User: The site on this cupin domain-containing protein mixes nonpolar side chains on its strands with loops rich in acidic residues. How does a binder cover the greasy surface while accommodating the charges beside it?

The target: MSESAPATAQQDGYRVVDTSETAGGLSTIGKDRFVPVNRVPDGRGLARLWEADGVLFGPAPDSSVESPLFPTAAGVRFWTVTVPPEAPGTPLPAEFHSTETLDVGIVLSGRIVLEMEDGTSTELSAGQAFAQQGTPHNWRNPHTEDAVIAVVMMGWDR

The starting design, an 87-residue minibinder: MTLEELKKEGEKIMDELEEVRKKNGKVTEEEKEKYFAKFIKLIRKEKKKNRKNPKKSRKITEIADKIMRENRDLLGNYYYLIFFYFN

Predicted complex (target, then binder):
Amino acid sequence: MSESAPATAQQDGYRVVDTSETAGGLSTIGKDRFVPVNRVPDGRGLARLWEADGVLFGPAPDSSVESPLFPTAAGVRFWTVTVPPEAPGTPLPAEFHSTETLDVGIVLSGRIVLEMEDGTSTELSAGQAFAQQGTPHNWRNPHTEDAVIAVVMMGWDR
Amino acid sequence: MTLEELKKEGEKIMDELEEVRKKNGKVTEEEKEKYFAKFIKLIRKEKKKNRKNPKKSRKITEIADKIMRENRDLLGNYYYLIFFYFN
């Protein structure tokens, strides 16, 4: 696994600020945390910014407690996903995959290609959004810079 | 296969990796990759068989997530790799 491409603008992580209520019921700023990017062996990165399973107003994610990666039917996960450039001439095999989730998100930087089983594909660049409705799909980065997306995964029972 | 059989087969793969750690005192990156590949091949085969059964497919995902999470100390960041195989 190769570490990031040269000259990428990769953040090592994300500042996340949440909100809460005081004992008296007033809104307030909750925790102010730094969430690092975890790199998997093939160089892709993940940062879990928020999570909840069936309960809103729960505690902020705690790195000392490993919750499931995928949400329950009533749950959510908020991630950033970093996809580094593919190595020239050695793209990862196209393997289509899905979860039982609605994934909505937006490209924060770079460009990424969304591929579907029927051979259609589209490229999304920074500021463009997607709604992945639990269908088999594949994400690719055939470009020269990291692609970073922010995604909220919402569990659902279909 | 049944969900119980899948769980047992997946756990067996991780038990084998644990035995490697016990015998060698550590698990190399190559060993992590080998056993992850065996595990993901098993899980993806069952997800493909159950593509049109969303309730069973979700339970397969839950089983895989749980087994990988319980074995995170053996697998390191290969645990997070299942995110990209399912999403």
């Amino acid at each position: 696994m190769s570490e990031s491409a040269p000259a990428t603008a990769q953040q090592d992580g994300y500042r996340v600020v949440d909100t809460s209520e005081t004992a008296g019921g007033l809104s307030t700023i909750g925790k102010d945390r730094f969430v690092p990017v975890n790199r998997v062996p093939d160089g892709r990165g993940l940062a879990r910014l928020w999570e909840a399973d069936g309960v809103l107003f729960g505690p902020a994610p705690d790195s000392s407690v490993e919750s499931p990666l995928f949400p329950t039917a009533a749950g959510v996960r908020f991630w950033t996903v970093t996809v580094p450039p593919e190595a020239p001439g050695t793209p990862l095999p196209a393997e289509f995959h899905s979860t039982e989730t609605l994934d909505v998100g937006i490209v924060l930087s770079g460009r990424i290609v969304l591929e579907m089983e029927d051979g259609t594909s589209t490229e999304l660049s920074a500021g463009q959004a997607f709604a992945q409705q639990g269908t088999p799909h594949n994400w690719r980065n055939p470009h020269t810079e990291d692609a970073v997306i922010a995604v909220v995964m919402m569990g659902w029972d279909r | 296969m049944t969900l119980e059989e899948l769980k047992k087969e997946g756990e067996k793969i991780m038990d084998e990796l644990e035995e490697v750690r016990k015998k060698n005192g550590k698990v190399t990156e190559e060993e992590k990759e080998k056993y992850f590949a065996k595990f993901i091949k098993l899980i993806r085969k069952e997800k493909k068989k159950n593509r049109k059964n969303p309730k069973k497919s979700r339970k397969i995902t839950e089983i895989a997530d749980k087994i990988m999470r319980e074995n995170r100390d053996l697998l390191g960041n290969y645990y997070y790799l299942i995110f990209f195989y399912f999403n």

Expert: Burying nonpolar surface is generally favorable, but polar groups that lose their water need new partners, so each edit has to balance the two. All structures and binding outcomes here are computed from models of the complex, not measured.

User: The first round is R72->A in binder helix 3, where the arginine forms a salt bridge with target E66. For binding, is that an upgrade or a downgrade?

Expert: Neither; it is predicted to be a sideways move. Alanine makes no lasting target contact, so the bridge seems dispensable, perhaps because water solvates those charges about as well. The start remains the incumbent, the best design so far.

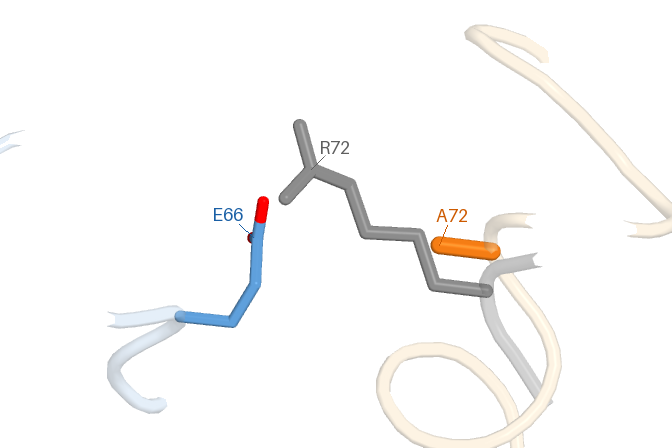
R72->A beside target E66, with the old side chain gray, the new one orange and target residues blue. Each close-up shows one of several predicted models, with close polar atoms joined by dashes; the text follows the consensus of the predictions, so the two can differ.

User: Binder R44, in helix 2, pairs with target E95. True or false: R44->E would cost some binding.

Expert: False; predicted binding is retained, and the incumbent stays. Glutamate only grazes target H97, while binder R58 gains hydrogen bonds to the backbone of target P71 and E100, which may offset the lost pair.

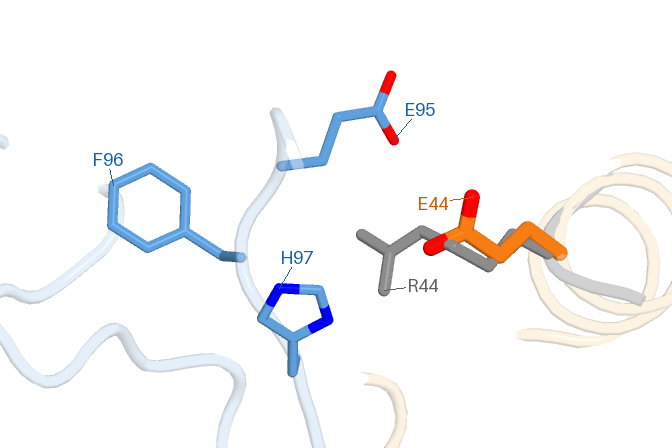
R44->E with target E95, F96 and H97.

User: Binder F84, in helix 4, rests against target V40, R44, L46 and V81. Does the F84->V variant hold on more tightly?

Expert: Seemingly not; its modeled grip stays similar, so F84 remains. The smaller valine meets target D42 and R44, and binder N77 gains a hydrogen bond to target N38. Such adjustments may compensate for the missing ring.

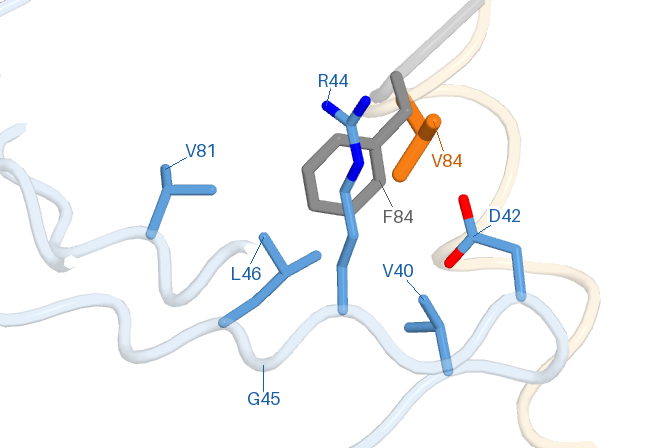
F84->V among target V40, D42, R44, G45, L46 and V81.

User: Binder Y79, also in helix 4, lies against target E66 and L69. Describe the binding consequence of Y79->E.

Expert: None, by prediction. Glutamate just brushes target L69, while binder N77 picks up contact with target V40 and P41. The ring appears replaceable, but the edit is not carried forward.

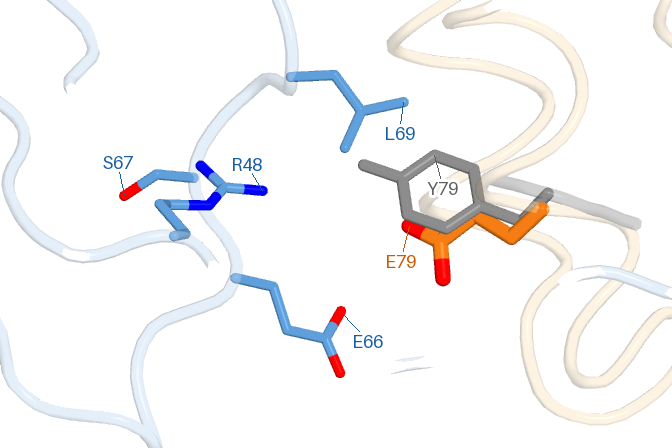
Y79->E near target R48, E66, S67 and L69.

User: Back to binder R44 and its salt bridge with target E95. Is binding diminished in the R44->Y variant?

Expert: No, it is predicted to be undiminished, at about the level of the incumbent, which stays. Tyrosine leans on target E95, and binder K48 takes over the bridge. Given the glutamate result too, this position seems not to need a positive charge.

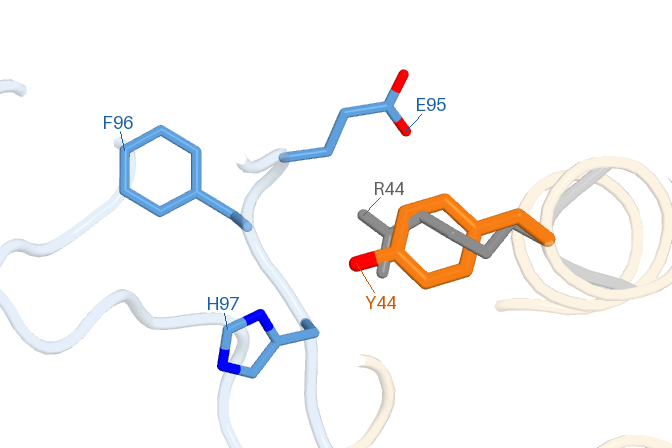
R44->Y with target E95, F96 and H97.

User: Binder N77, early in helix 4, touches target R39 and hydrogen-bonds to its backbone. Is N77->P an upgrade or a downgrade?

Expert: A predicted upgrade, and the new incumbent. Proline only skims target R39, V40 and P41, but binder Y78 now reaches target V40, and binder Y80 hydrogen-bonds to target N38. Proline restricts the backbone and often suits a helix's first turn, so it may help position these neighbors.

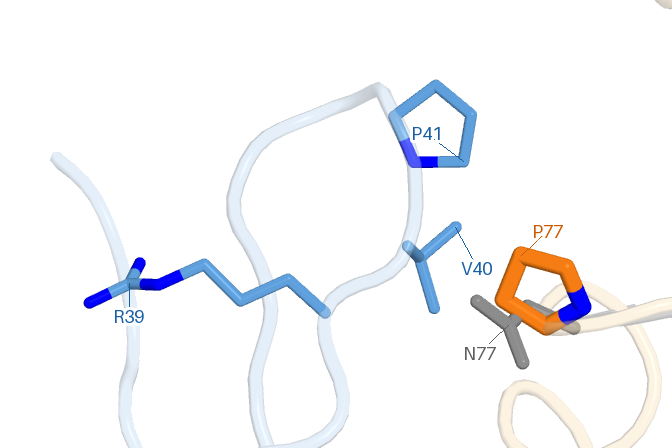
N77->P beside target R39, V40 and P41.

User: Binder L81, in helix 4, now contacts target V40 and R44. True or false: L81->E would cost some binding.

Expert: True, some predicted binding is lost, so leucine stays. Glutamate touches target V40 and P41 and forms a salt bridge with target R44, but also sits close to target D42. That repulsion, plus the cost of partly burying a charge, probably outweighs the bridge.

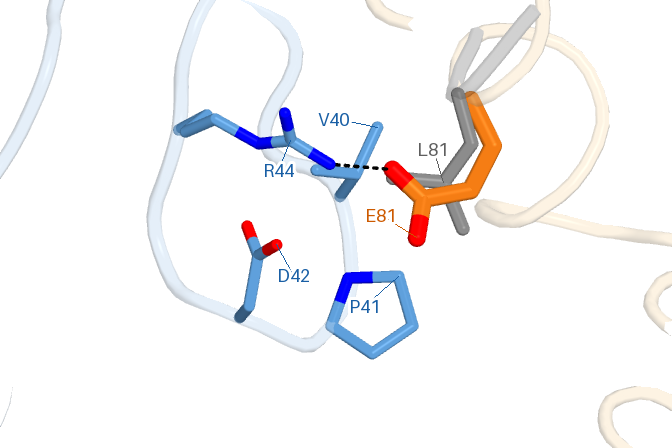
L81->E among target V40, P41, D42 and R44.

User: The next round is I82->M/F83->Y/Y85->L in helix 4. Binder I82 touches target F70, binder F83 nestles among target L46, W79, V81 and M153, and binder Y85 grazes target R44 and H97. Does this variant hold on more tightly?

Expert: Seemingly not; its modeled grip loosens, and the incumbent stands. Methionine contacts target L69 and F70, tyrosine keeps the phenylalanine's partners, and leucine reaches target L92. Binder Y80 loses its hydrogen bond to target N38. Placing a hydroxyl in a nonpolar pocket is a plausible cost, but no single edit is isolated.

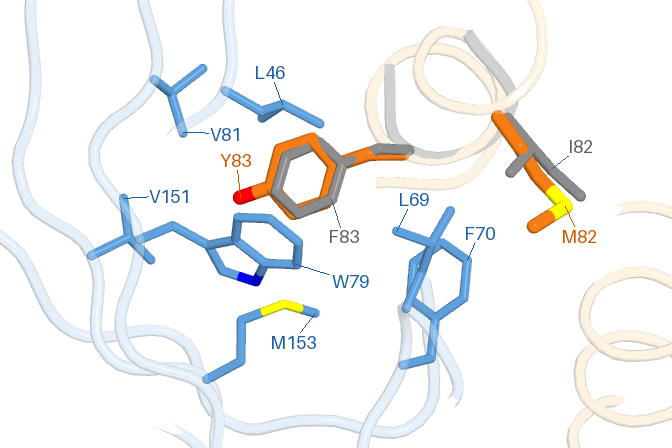
F83->Y/I82->M with target L46, L69, F70, W79, V81 and M153.

User: Binder Y80, in helix 4, hydrogen-bonds to target N38 and lies against target L46 and L69. What is the binding consequence of Y80->I?

Expert: None, as modeled, so tyrosine is kept. Isoleucine cannot make that hydrogen bond, but it fits against target N38, V40 and L46. Nonpolar contact apparently serves about as well here.

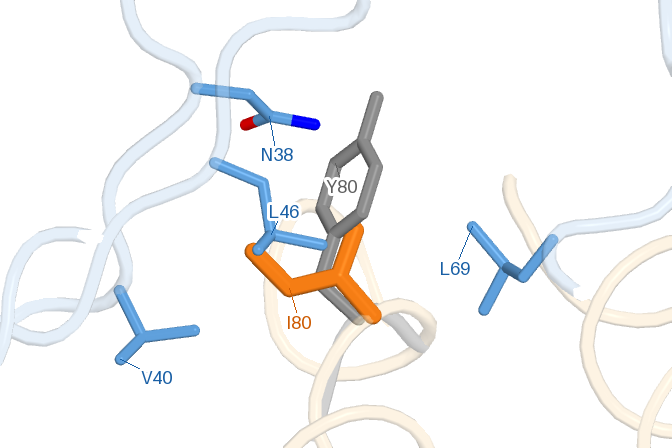
Y80->I among target N38, V40, L46 and L69.

User: Binder F86, at the end of helix 4, rests on target F70 and shares a backbone hydrogen bond with target T99. Is binding diminished by F86->L?

Expert: No; it is predicted to be enhanced, and this becomes the incumbent. Leucine still contacts target F70. The backbone bond goes, but binder N87 gains a hydrogen bond to target T99. The smaller side chain may let the binder's tail settle more comfortably.

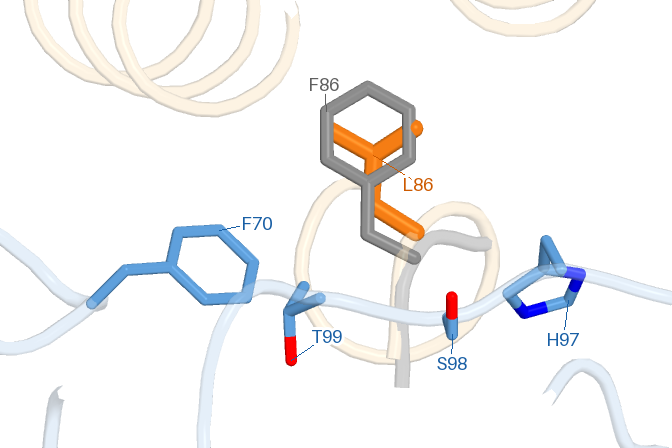
F86->L beside target F70, H97, S98 and T99.

User: Now E29->D/R44->E/I82->V. In helix 2, binder E29 grazes target P41, while binder R44 pairs with target E95 and hydrogen-bonds to target H97. In helix 4, binder I82 now only brushes target L69 and F70. Upgrade or downgrade?

Expert: An upgrade in the predictions, so all three edits join the incumbent. Aspartate and valine keep the same faint contacts, and glutamate hardly reaches target E95. Elsewhere, binder Y85 settles onto target L92 and P93, and binder R58 bonds to the backbone of target P71. The benefit may therefore be indirect. R44->E alone makes little difference in the starting design, and no one edit can take the credit here.

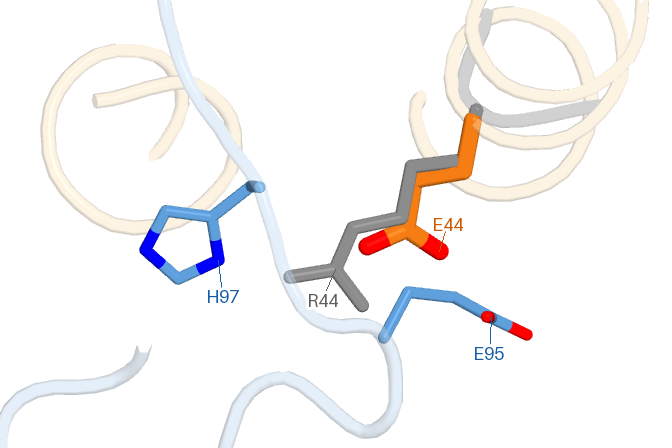
R44->E with target E95 and H97.

User: Consider T61->W/F83->M/L86->H. Binder T61, in helix 3, and binder L86 both touch target F70, while binder F83 sits among target L46, F70, W79, V81 and M153. True or false: this would cost some binding.

Expert: True, and the predicted loss is large, so the incumbent stays. All three new residues touch target F70, but methionine trades target V81 for L69. Binder P54 loses target R158, and binder R58 loses target P71 and A73. Bulky tryptophan might displace helix 3, methionine might fill the pocket less well, and histidine adds polarity against a nonpolar ring. This round cannot separate those possibilities.

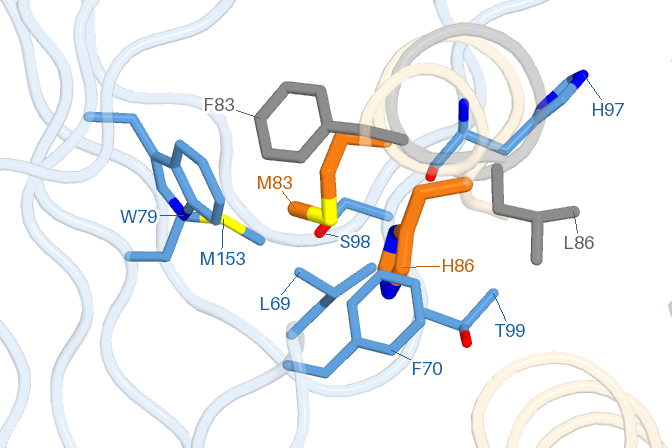
F83->M/L86->H with target L69, F70, W79, H97, T99 and M153.

User: Binder R69, in helix 3, runs along target E66, S67 and P68, hydrogen-bonding to that glutamate's backbone. Does the R69->T variant hold on more tightly?

Expert: Seemingly not; its computed grip stays similar, and arginine remains. The shorter threonine touches only target E66, while binder R58 gains a salt bridge with target D157, possibly making up the difference.

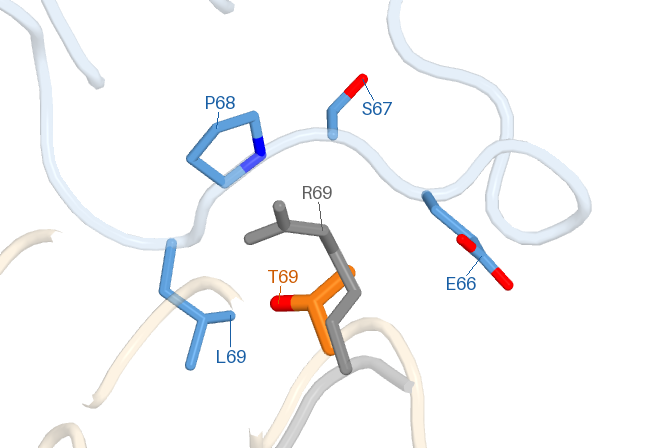
R69->T beside target E66, S67, P68 and L69.

User: Binder D29 skims target P41, binder R51 reaches from a loop to pair with target E117, and binder Y78, in helix 4, covers target V40 and P41. Describe the binding consequence of D29->L/R51->E/Y78->E.

Expert: Decline, by prediction, so none is kept. Leucine still only skims target P41, binder E51 has no lasting contact, and binder E78 keeps target P41 but not V40. Binder Y85 also leaves target L92 and P93. The broken salt bridge and thinner nonpolar cover could both contribute, in unknown shares.

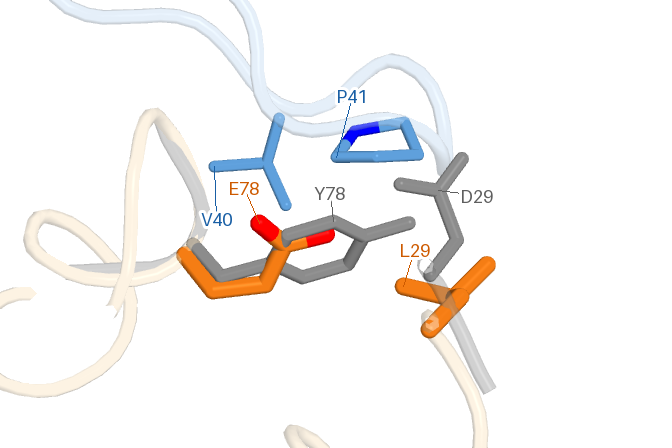
Y78->E/D29->L near target V40 and P41.

User: Binder L86 lies against target F70 at the end of helix 4. Is binding diminished in the L86->F variant?

Expert: Yes, predicted binding is diminished, and leucine stays. Phenylalanine touches target F70 and makes a backbone hydrogen bond with target S98, but binder N87 loses its bond to target T99. This mirrors F86->L and supports the inference that leucine lets the tail sit better.

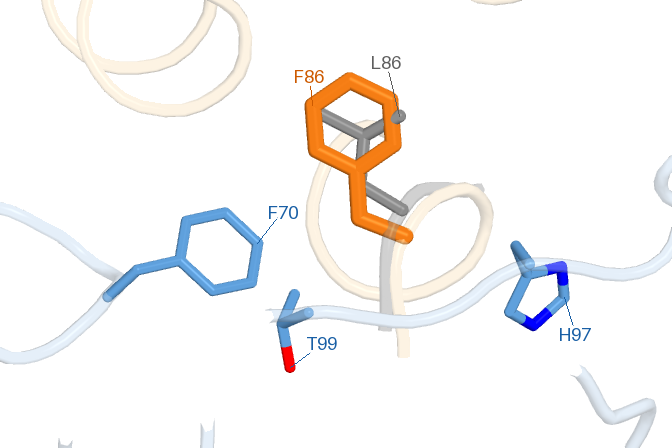
L86->F beside target F70, H97 and T99.

User: Which design comes out best overall?

Expert: The incumbent carrying E29->D/R44->E/N77->P/I82->V/F86->L. It is predicted to bind far better than the start, and its interface is modeled with confidence.

Its sequence: MTLEELKKEGEKIMDELEEVRKKNGKVTDEEKEKYFAKFIKLIEKEKKKNRKNPKKSRKITEIADKIMRENRDLLGPYYYLVFFYLN

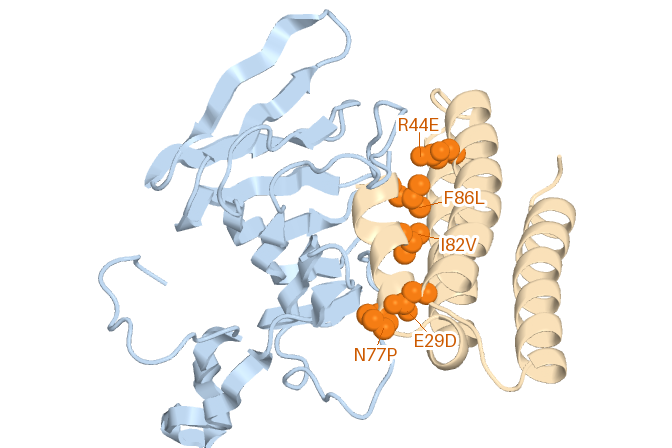
The final complex, with the target pale blue, the binder pale orange and side chains that differ from the start as orange spheres.

User: What does this target want from a binder?

Expert: The predictions favor a largely nonpolar face on binder helix 4. F83 occupies the pocket of target L46, F70, W79, V81 and M153, binder Y78 and L81 cover target V40, and binder Y85 meets target L92 and P93. The clearest preferences are for proline at binder position 77, leucine over glutamate at 81, and leucine over phenylalanine at 86, with binder N87 bonding to target T99.

Around that face, the favored design answers the loops with polar groups. Binder K47, K48 and R51 pair with target E100, E95 and E117, respectively, and binder R58 and D65 hydrogen-bond to the target backbone. Binder positions 44, 69, 72, 79, 80 and 84 each tolerate the single edits tried.

The predictions argue against an acid at binder position 81, close to target D42. Less certainly, because these edits come in groups, they also discourage replacing binder F83, putting tryptophan at 61 or histidine at 86, and making 51 and 78 acidic.